The surface of Cgi121 that this nanobody is modelled to cover is a patch of helices, loops and a short stretch of strand, where hydrophobic side chains lie among polar and charged ones. The target is a subunit of the EKC/KEOPS complex of Schizosaccharomyces pombe.

Target sequence: MILPLFPETQVHVFVYENVSNCAAIHEQLISQNPIYDYAFLDAATILYKKQVYSAIIRALEDRRDEQMKTKTIHSEVILSLSPKTEISSAFRQFSMTKKSKNIVVVKIDSKLTEEEEFERLDKLVEGNRVEFSDEELQKLIDFKVLKKNYKLDPSTLENPLASILSSIALRGYS

Starting nanobody: QVQLVESGGGLVQAGGSLRLSCAASGFTFSDYTMAWFRRAPGKEREFVAAITWSGDSTFYTDSVKGRFTISRDHAKNTVSLQMNSLRPEDTAVYYCAADSYNFGAPTEYDYWGQGTRVTVSA

Computed backbone of the complex, before any changes:
Amino acid sequence: MILPLFPETQVHVFVYENVSNCAAIHEQLISQNPIYDYAFLDAATILYKKQVYSAIIRALEDRRDEQMKTKTIHSEVILSLSPKTEISSAFRQFSMTKKSKNIVVVKIDSKLTEEEEFERLDKLVEGNRVEFSDEELQKLIDFKVLKKNYKLDPSTLENPLASILSSIALRGYS
Amino acid sequence: QVQLVESGGGLVQAGGSLRLSCAASGFTFSDYTMAWFRRAPGKEREFVAAITWSGDSTFYTDSVKGRFTISRDHAKNTVSLQMNSLRPEDTAVYYCAADSYNFGAPTEYDYWGQGTRVTVSA
């Protein structure tokens, strides 16, 4: 997929459920294996497609403007999901962990078609791919986690999308 | 200022043991994943071992598994690498590294020590 503001940047997003090897993937990330150069998100923290795209757009804007806080675009996407600027908090809240069951995987600057990137990723992830859609994401979300991560109260829980997107877009300007 | 200071390197015969230590200061130690990397002459720096910020998970490159043990001491702000059954191919400069963020993307280790030399003679 190509975002309008970033016409030369190809982005792919994949969703996996029932992943059995998150611990093995985590090991590869800690050891800096370049084959695993993706952003691996815990799907329990993601309710909307727009949540992911807003974080991607924010990360790409910060890269364009030389304002990135992390060293790679994939780690910057993870930071960009957070309403706060503290890096370690963002990773603790949104990243896949060894205990994660369902994941969202983001590839930025892909040189491959979606199908080709999927073929590579599917060799790394032991789980079932599902559609990247609000319908599928809603099956995987943990609303307790979502409420805590974005500090949603009863008045915002009726329309959490607007509150979440504002938190991502306005982080560092409020 | 963040500082990572390695110690414990030296010369040892094959089959011997060494214990490396890394003293950390200038950051909240319990927030950081700690790792050891090594660089052999003429080679790129490679991952050796890591221990997560909570201490609940450890990771090792295949060539050292079963021989090396990483550990951390919360009270002393140190990470250690116990190296047993050393081989000549373990000869390298060993670097302590720290990262306050990991998980979810390839870890970017932001802080590095100066390194301690380990030489394993045949």

All structures and effects on binding are computed, and none has been tested by experiment. Each step is compared with the baseline, the best design up to that point. Numbering runs sequentially along each chain, with no antibody scheme, and residues are the binder's unless marked as the target's.

## Step 1

What does F59R/S100H/N102Y/A105Q do in CDR2 and CDR3?

Result: Predicted binding is weaker, and the starting design remains the baseline. Neither design can be placed reliably on the target, so contacts cannot explain the difference.

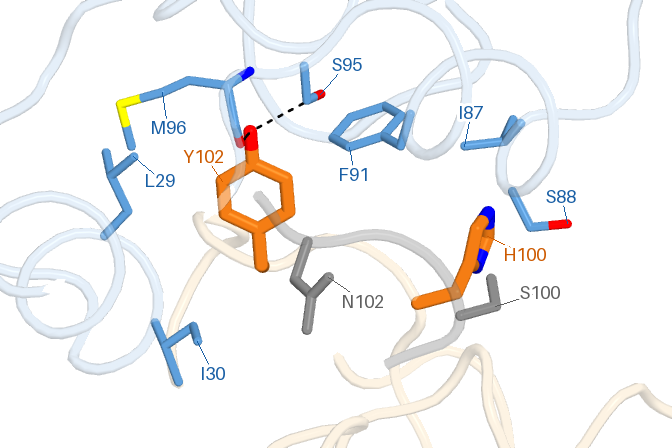
N102Y and S100H, with old side chains in gray and new ones in orange, and target residues including L29, I30 and F91 in blue. In every panel, a dashed line is a polar contact in that particular model; the text follows the consensus of the predictions, so the two can differ.

## Step 2

How does T52N/F59N/A105L/Y109F fare in the same loops?

Result: It scores below the baseline and is dropped. CDR2 becomes more polar and CDR3 more hydrophobic, but the binding position is still too uncertain to suggest a cause.

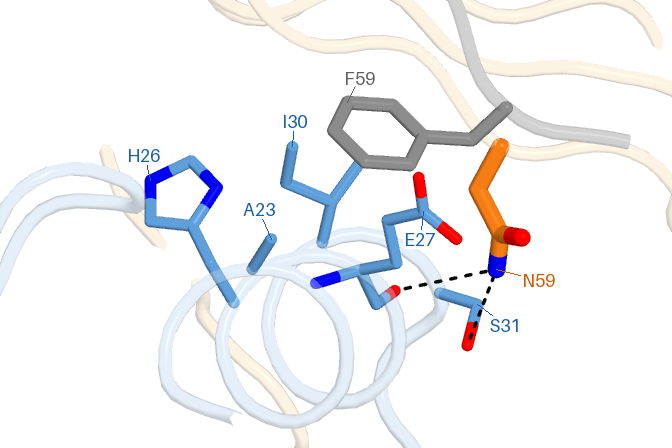
F59N, with target H26, E27 and I30.

## Step 3

What follows from S54E/S57D in CDR2 together with D99H/N102D/A105T in CDR3?

Result: Predicted affinity rises, and this becomes the baseline. The nanobody now has a defined position. D57 forms a salt bridge with target K98, and D102 rests against target I30. T105, which has the hydroxyl that alanine lacked, hydrogen-bonds to the backbone of target Y38 and touches target S75. E54 and H99 make no lasting contact. The charge pairing and hydrogen bond plausibly help, though no change is isolated.

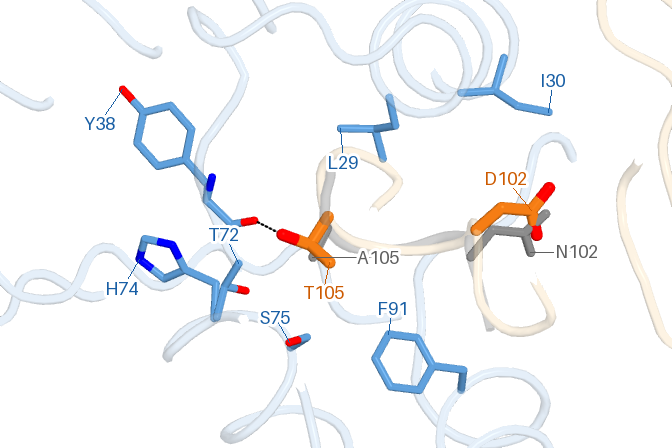
A105T and N102D, with target I30, Y38 and S75.

## Step 4

Does shrinking two CDR3 side chains with H99A/Y109S matter?

Result: Predicted binding is about the same, so the baseline stays. Neither residue at 99 holds a target contact. Y109 hydrogen-bonds to the backbone of target I30 and leans on target Q32, whereas S109 bonds to that glutamine and, through its backbone, to target K71. Elsewhere, D102 gains a backbone hydrogen bond to target H26 and T107 loses one to target L29, so gains and losses may cancel.

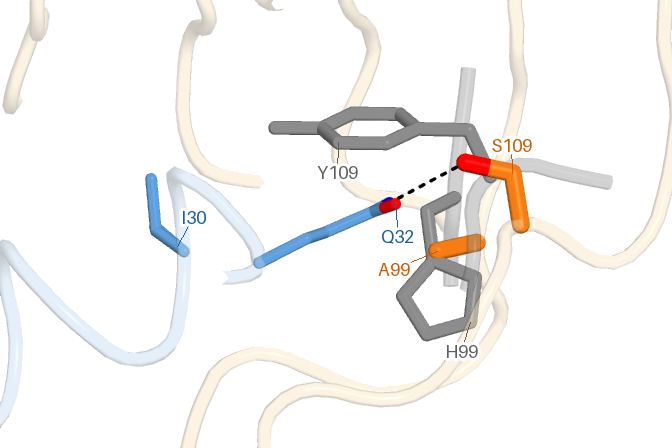
Y109S and H99A, with target I30 and Q32.

## Step 5

What about H99A/S100P, near the start of CDR3?

Result: Predicted binding is far stronger, and both changes are kept. Where S100 only grazes target S88, P100 sits against the hydrophobic target I87, and D102 again gains its backbone bond to target H26. A99 has no lasting contact. The pair may favor a loop shape that fits the site, but their separate contributions are unknown.

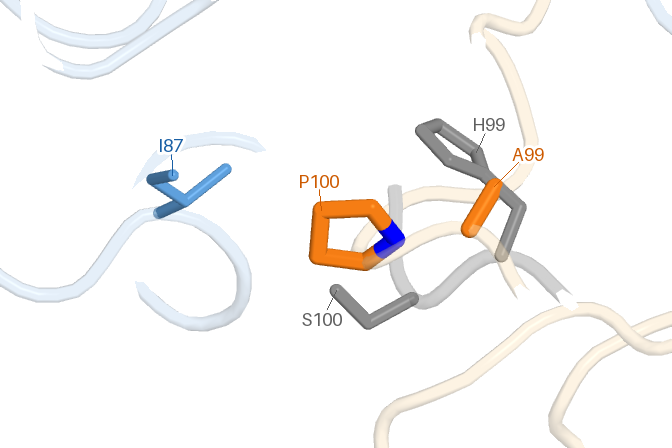
S100P and H99A, with target I87.

## Step 6

How does CDR3 respond to F103Y/Y109N?

Result: Predicted affinity falls sharply, and the pair is discarded. F103 lies among target H26, L29, M96, T97 and K98. In the variant the binder shifts, and Y103 lies against target L29, F40, S75, I78 and F91, hydrogen-bonding to target S95 and the backbone of target F40. N109 bonds to target Q32 but loses the tyrosine's bond to target I30. The salt bridge from D31 to target R92 also goes. The new hydroxyl's need for polar partners may drive the shift, though either change could be responsible.

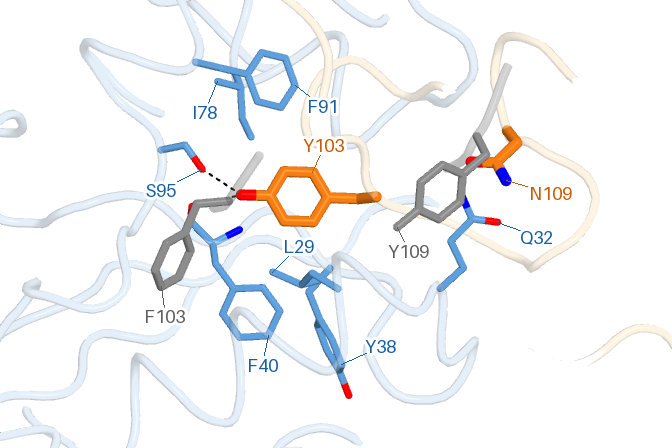
F103Y and Y109N, with the old binder laid onto the new pose, and target Q32, F40 and S95.

## Step 7

What happens when Y101V alone removes a CDR3 ring?

Result: The variant scores level with the baseline and is not adopted. Y101 contacts target F91, and V101 reaches target S88 as well. F103 gains contact with target F91 and R92, while salt bridges to target R92 and E27 disappear. A smaller hydrophobic side chain appears sufficient here.

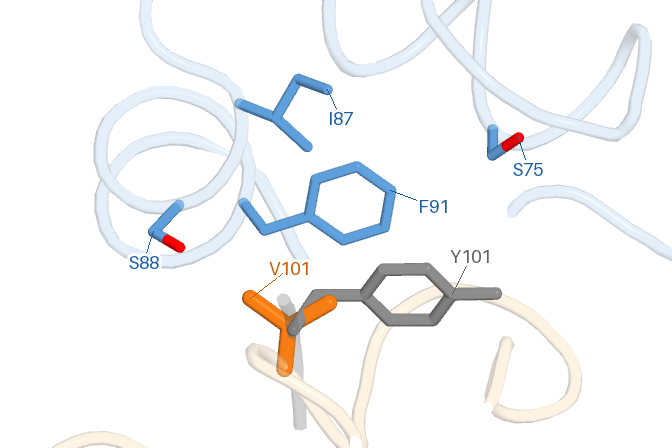
Y101V, with target I87, S88 and F91.

## Step 8

What comes of P100S/F103W, which restores a serine and enlarges a ring in CDR3?

Result: The design is predicted to bind slightly better and becomes the baseline. W103 keeps the phenylalanine's contacts with target H26, M96, T97 and K98, and exchanges target L29 for target C22. S100 gives up target I87 and only brushes target S88. The broader ring may offset that loss. With W103 present, proline at 100 seems dispensable.

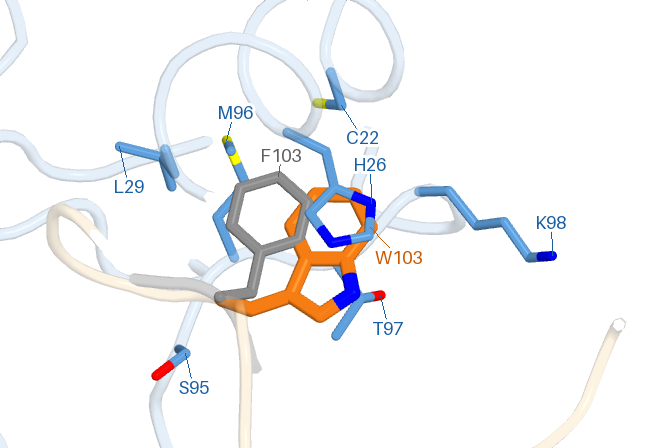
F103W, with target C22, H26, M96, T97 and K98.

## Step 9

What if F59K/W103Q replaces aromatics in CDR2 and CDR3 with polar residues?

Result: Predicted affinity hardly moves, and the baseline stands. F59 covers target H26, E27 and I30, while K59 keeps only target E27, now as a salt bridge. Q103 merely skims the area around the tryptophan's site. The salt bridge and new backbone bonds from D31 and S100 to target R92 may compensate for the lost packing.

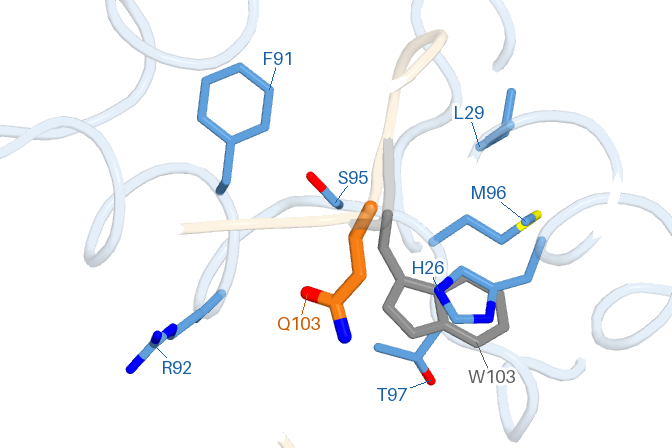
W103Q, with target H26, F91, M96 and T97.

## Step 10

How does S30E/W103M/T107V, spanning CDR1 and CDR3, compare?

Result: It is computed to be roughly neutral and is not carried forward. Position 30 has no lasting contact either way, and M103 trades the tryptophan's broad contacts for target S95. V107 loses the threonine's side-chain hydrogen bond to target L29 but packs against that leucine, keeping its contact with target I30 and its backbone bonds to target L29 and Q32. A gain at 107 could be masking a loss at 103.

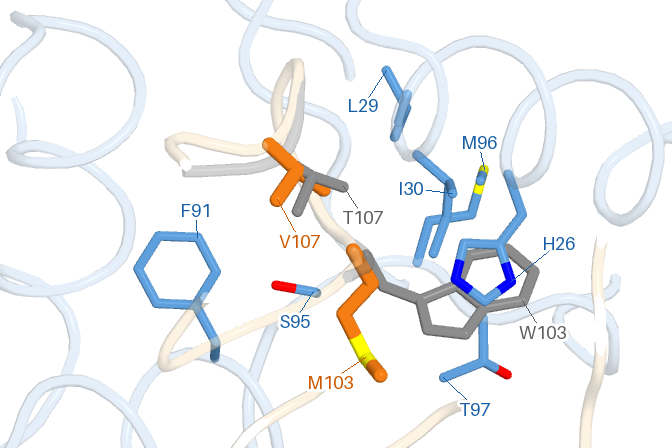
W103M and T107V, with target L29, I30 and S95.

## Step 11

What is the effect of D31E/W53Y/T107V, one change in each CDR?

Result: The combination is computed to be favorable and becomes the baseline. D31 and W53 have no stable contacts in the previous baseline, but E31 hydrogen-bonds through its backbone to target R92, and Y53 lies against that arginine. The backbone of S100 bonds to it too. V107 again sets a nonpolar side chain against target L29 and I30. Either region could supply the gain.

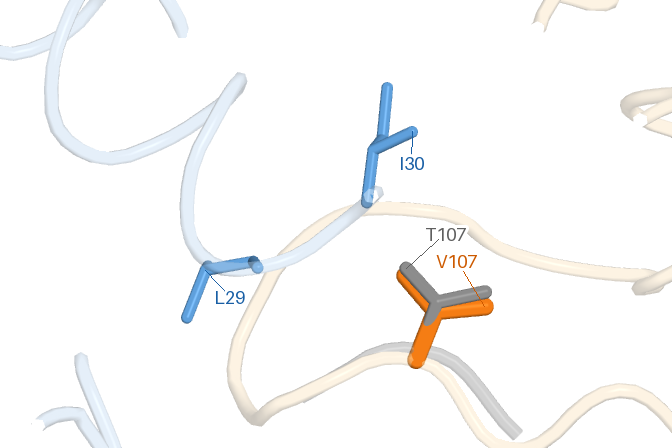
T107V, with target L29 and I30.

## Step 12

What does the single CDR3 change E108W do?

Result: The variant is predicted to bind worse, so E108 stays. The glutamate hydrogen-bonds to target S75 and the backbone of target K71 and T72. Tryptophan still touches target K71 but makes none of those bonds, and E31 and Y53 lose hold of target R92. This polar spot appears to need hydrogen-bond acceptors more than bulk.

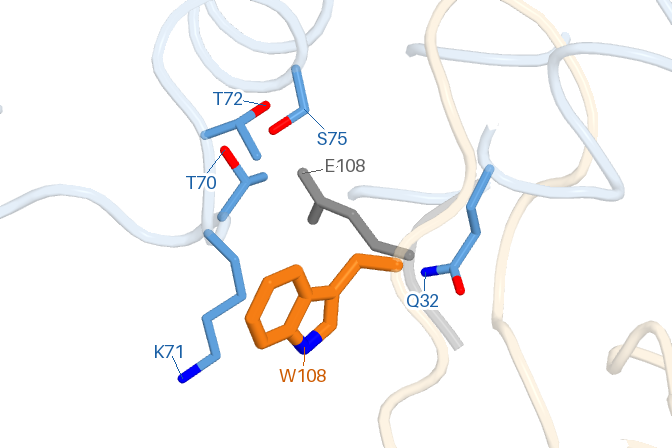
E108W, with target K71, T72 and S75.

## Step 13

Where does exchanging large CDR2 and CDR3 side chains with Y53W/Y101W/W103M lead?

Result: Predicted binding is essentially unchanged, and the baseline is retained. W53 meets target R92 as the tyrosine does. W101 keeps target F91 but loses target I87 and S88, while M103 keeps target H26, M96 and T97 but loses target C22 and K98. The contacts do not explain why these losses cost so little.

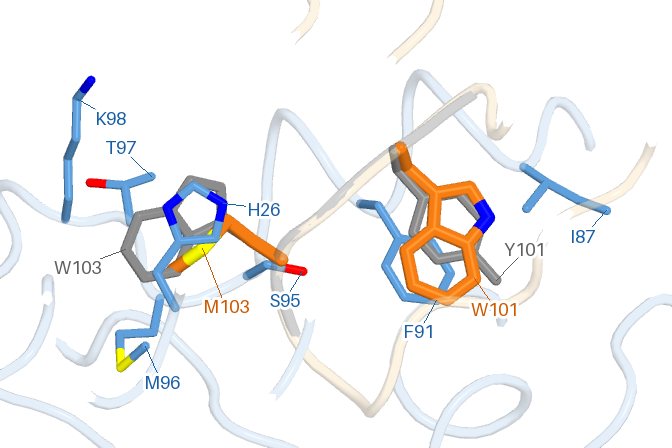
W103M and Y101W, with target H26, F91, M96 and T97.

## Step 14

What happens when G104W/Y109W adds tryptophans to CDR3?

Result: It scores far below the baseline and is rejected. In the baseline, G104 makes a backbone-to-backbone hydrogen bond with target F40, and Y109 engages target I30 and Q32. The variant has no dependable placement. Glycine probably lets the loop approach the target's strand more closely than tryptophan can, although Y109W may also contribute.

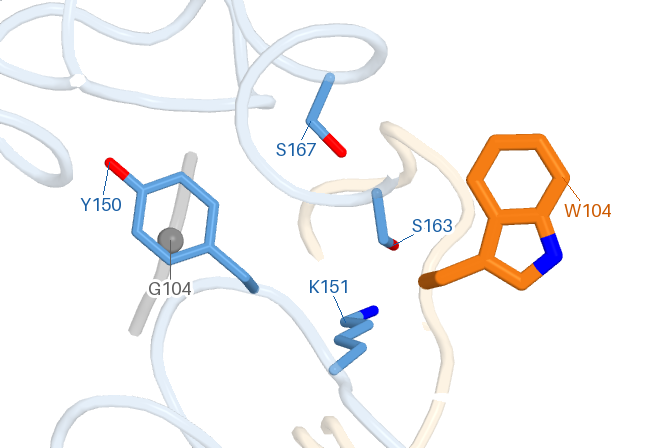
G104W, with the old binder laid onto the new pose, and target Y150, K151, S163 and S167.

## The final design

The best design is the one from step 11, predicted to bind far better than the start and with a confidently modelled interface. It carries D31E/W53Y/S54E/S57D/D99A/N102D/F103W/A105T/T107V.

Final sequence: QVQLVESGGGLVQAGGSLRLSCAASGFTFSEYTMAWFRRAPGKEREFVAAITYEGDDTFYTDSVKGRFTISRDHAKNTVSLQMNSLRPEDTAVYYCAAASYDWGTPVEYDYWGQGTRVTVSA

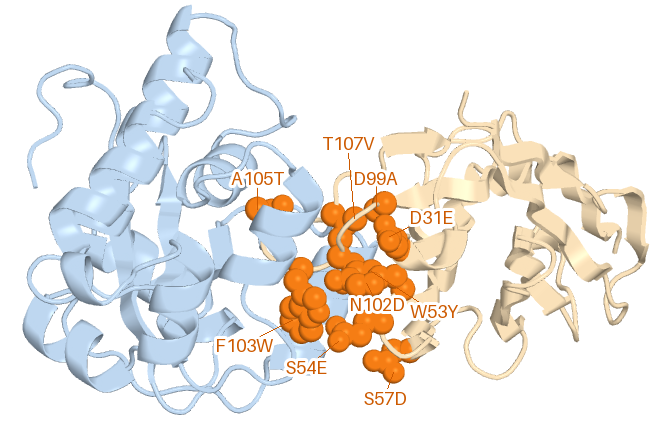
The final complex, with the target in pale blue, the binder in pale orange and side chains that differ from the start as orange spheres.

## What does this target want from a binder?

The predictions favor an interface carried by CDR3 positions 101 to 109. The clearest side-chain preference is glutamate over tryptophan at 108, where it bonds to target K71, T72 and S75. The favored designs also have glycine at 104 beside target F40, small polar residues at 102 and 105, proline at 106, valine or threonine at 107 by target L29 and I30, and tyrosine at 109.

Positions 101 and 103 are more permissive. Hydrophobic residues of varied size suit 101, against target F91. Tryptophan at 103 makes broad contact, but methionine and glutamine give similar predicted binding in the combinations tried. Outside CDR3, the models favor an acid at 57 facing target K98, an aromatic at 53 against target R92, and phenylalanine at 47 and 59 over target I30, with lysine a possible alternative at 59.

The predictions argue against replacing E108 with a bulky aromatic, and most strongly against F103Y/Y109N and G104W/Y109W, although neither pair's loss can be assigned to one change.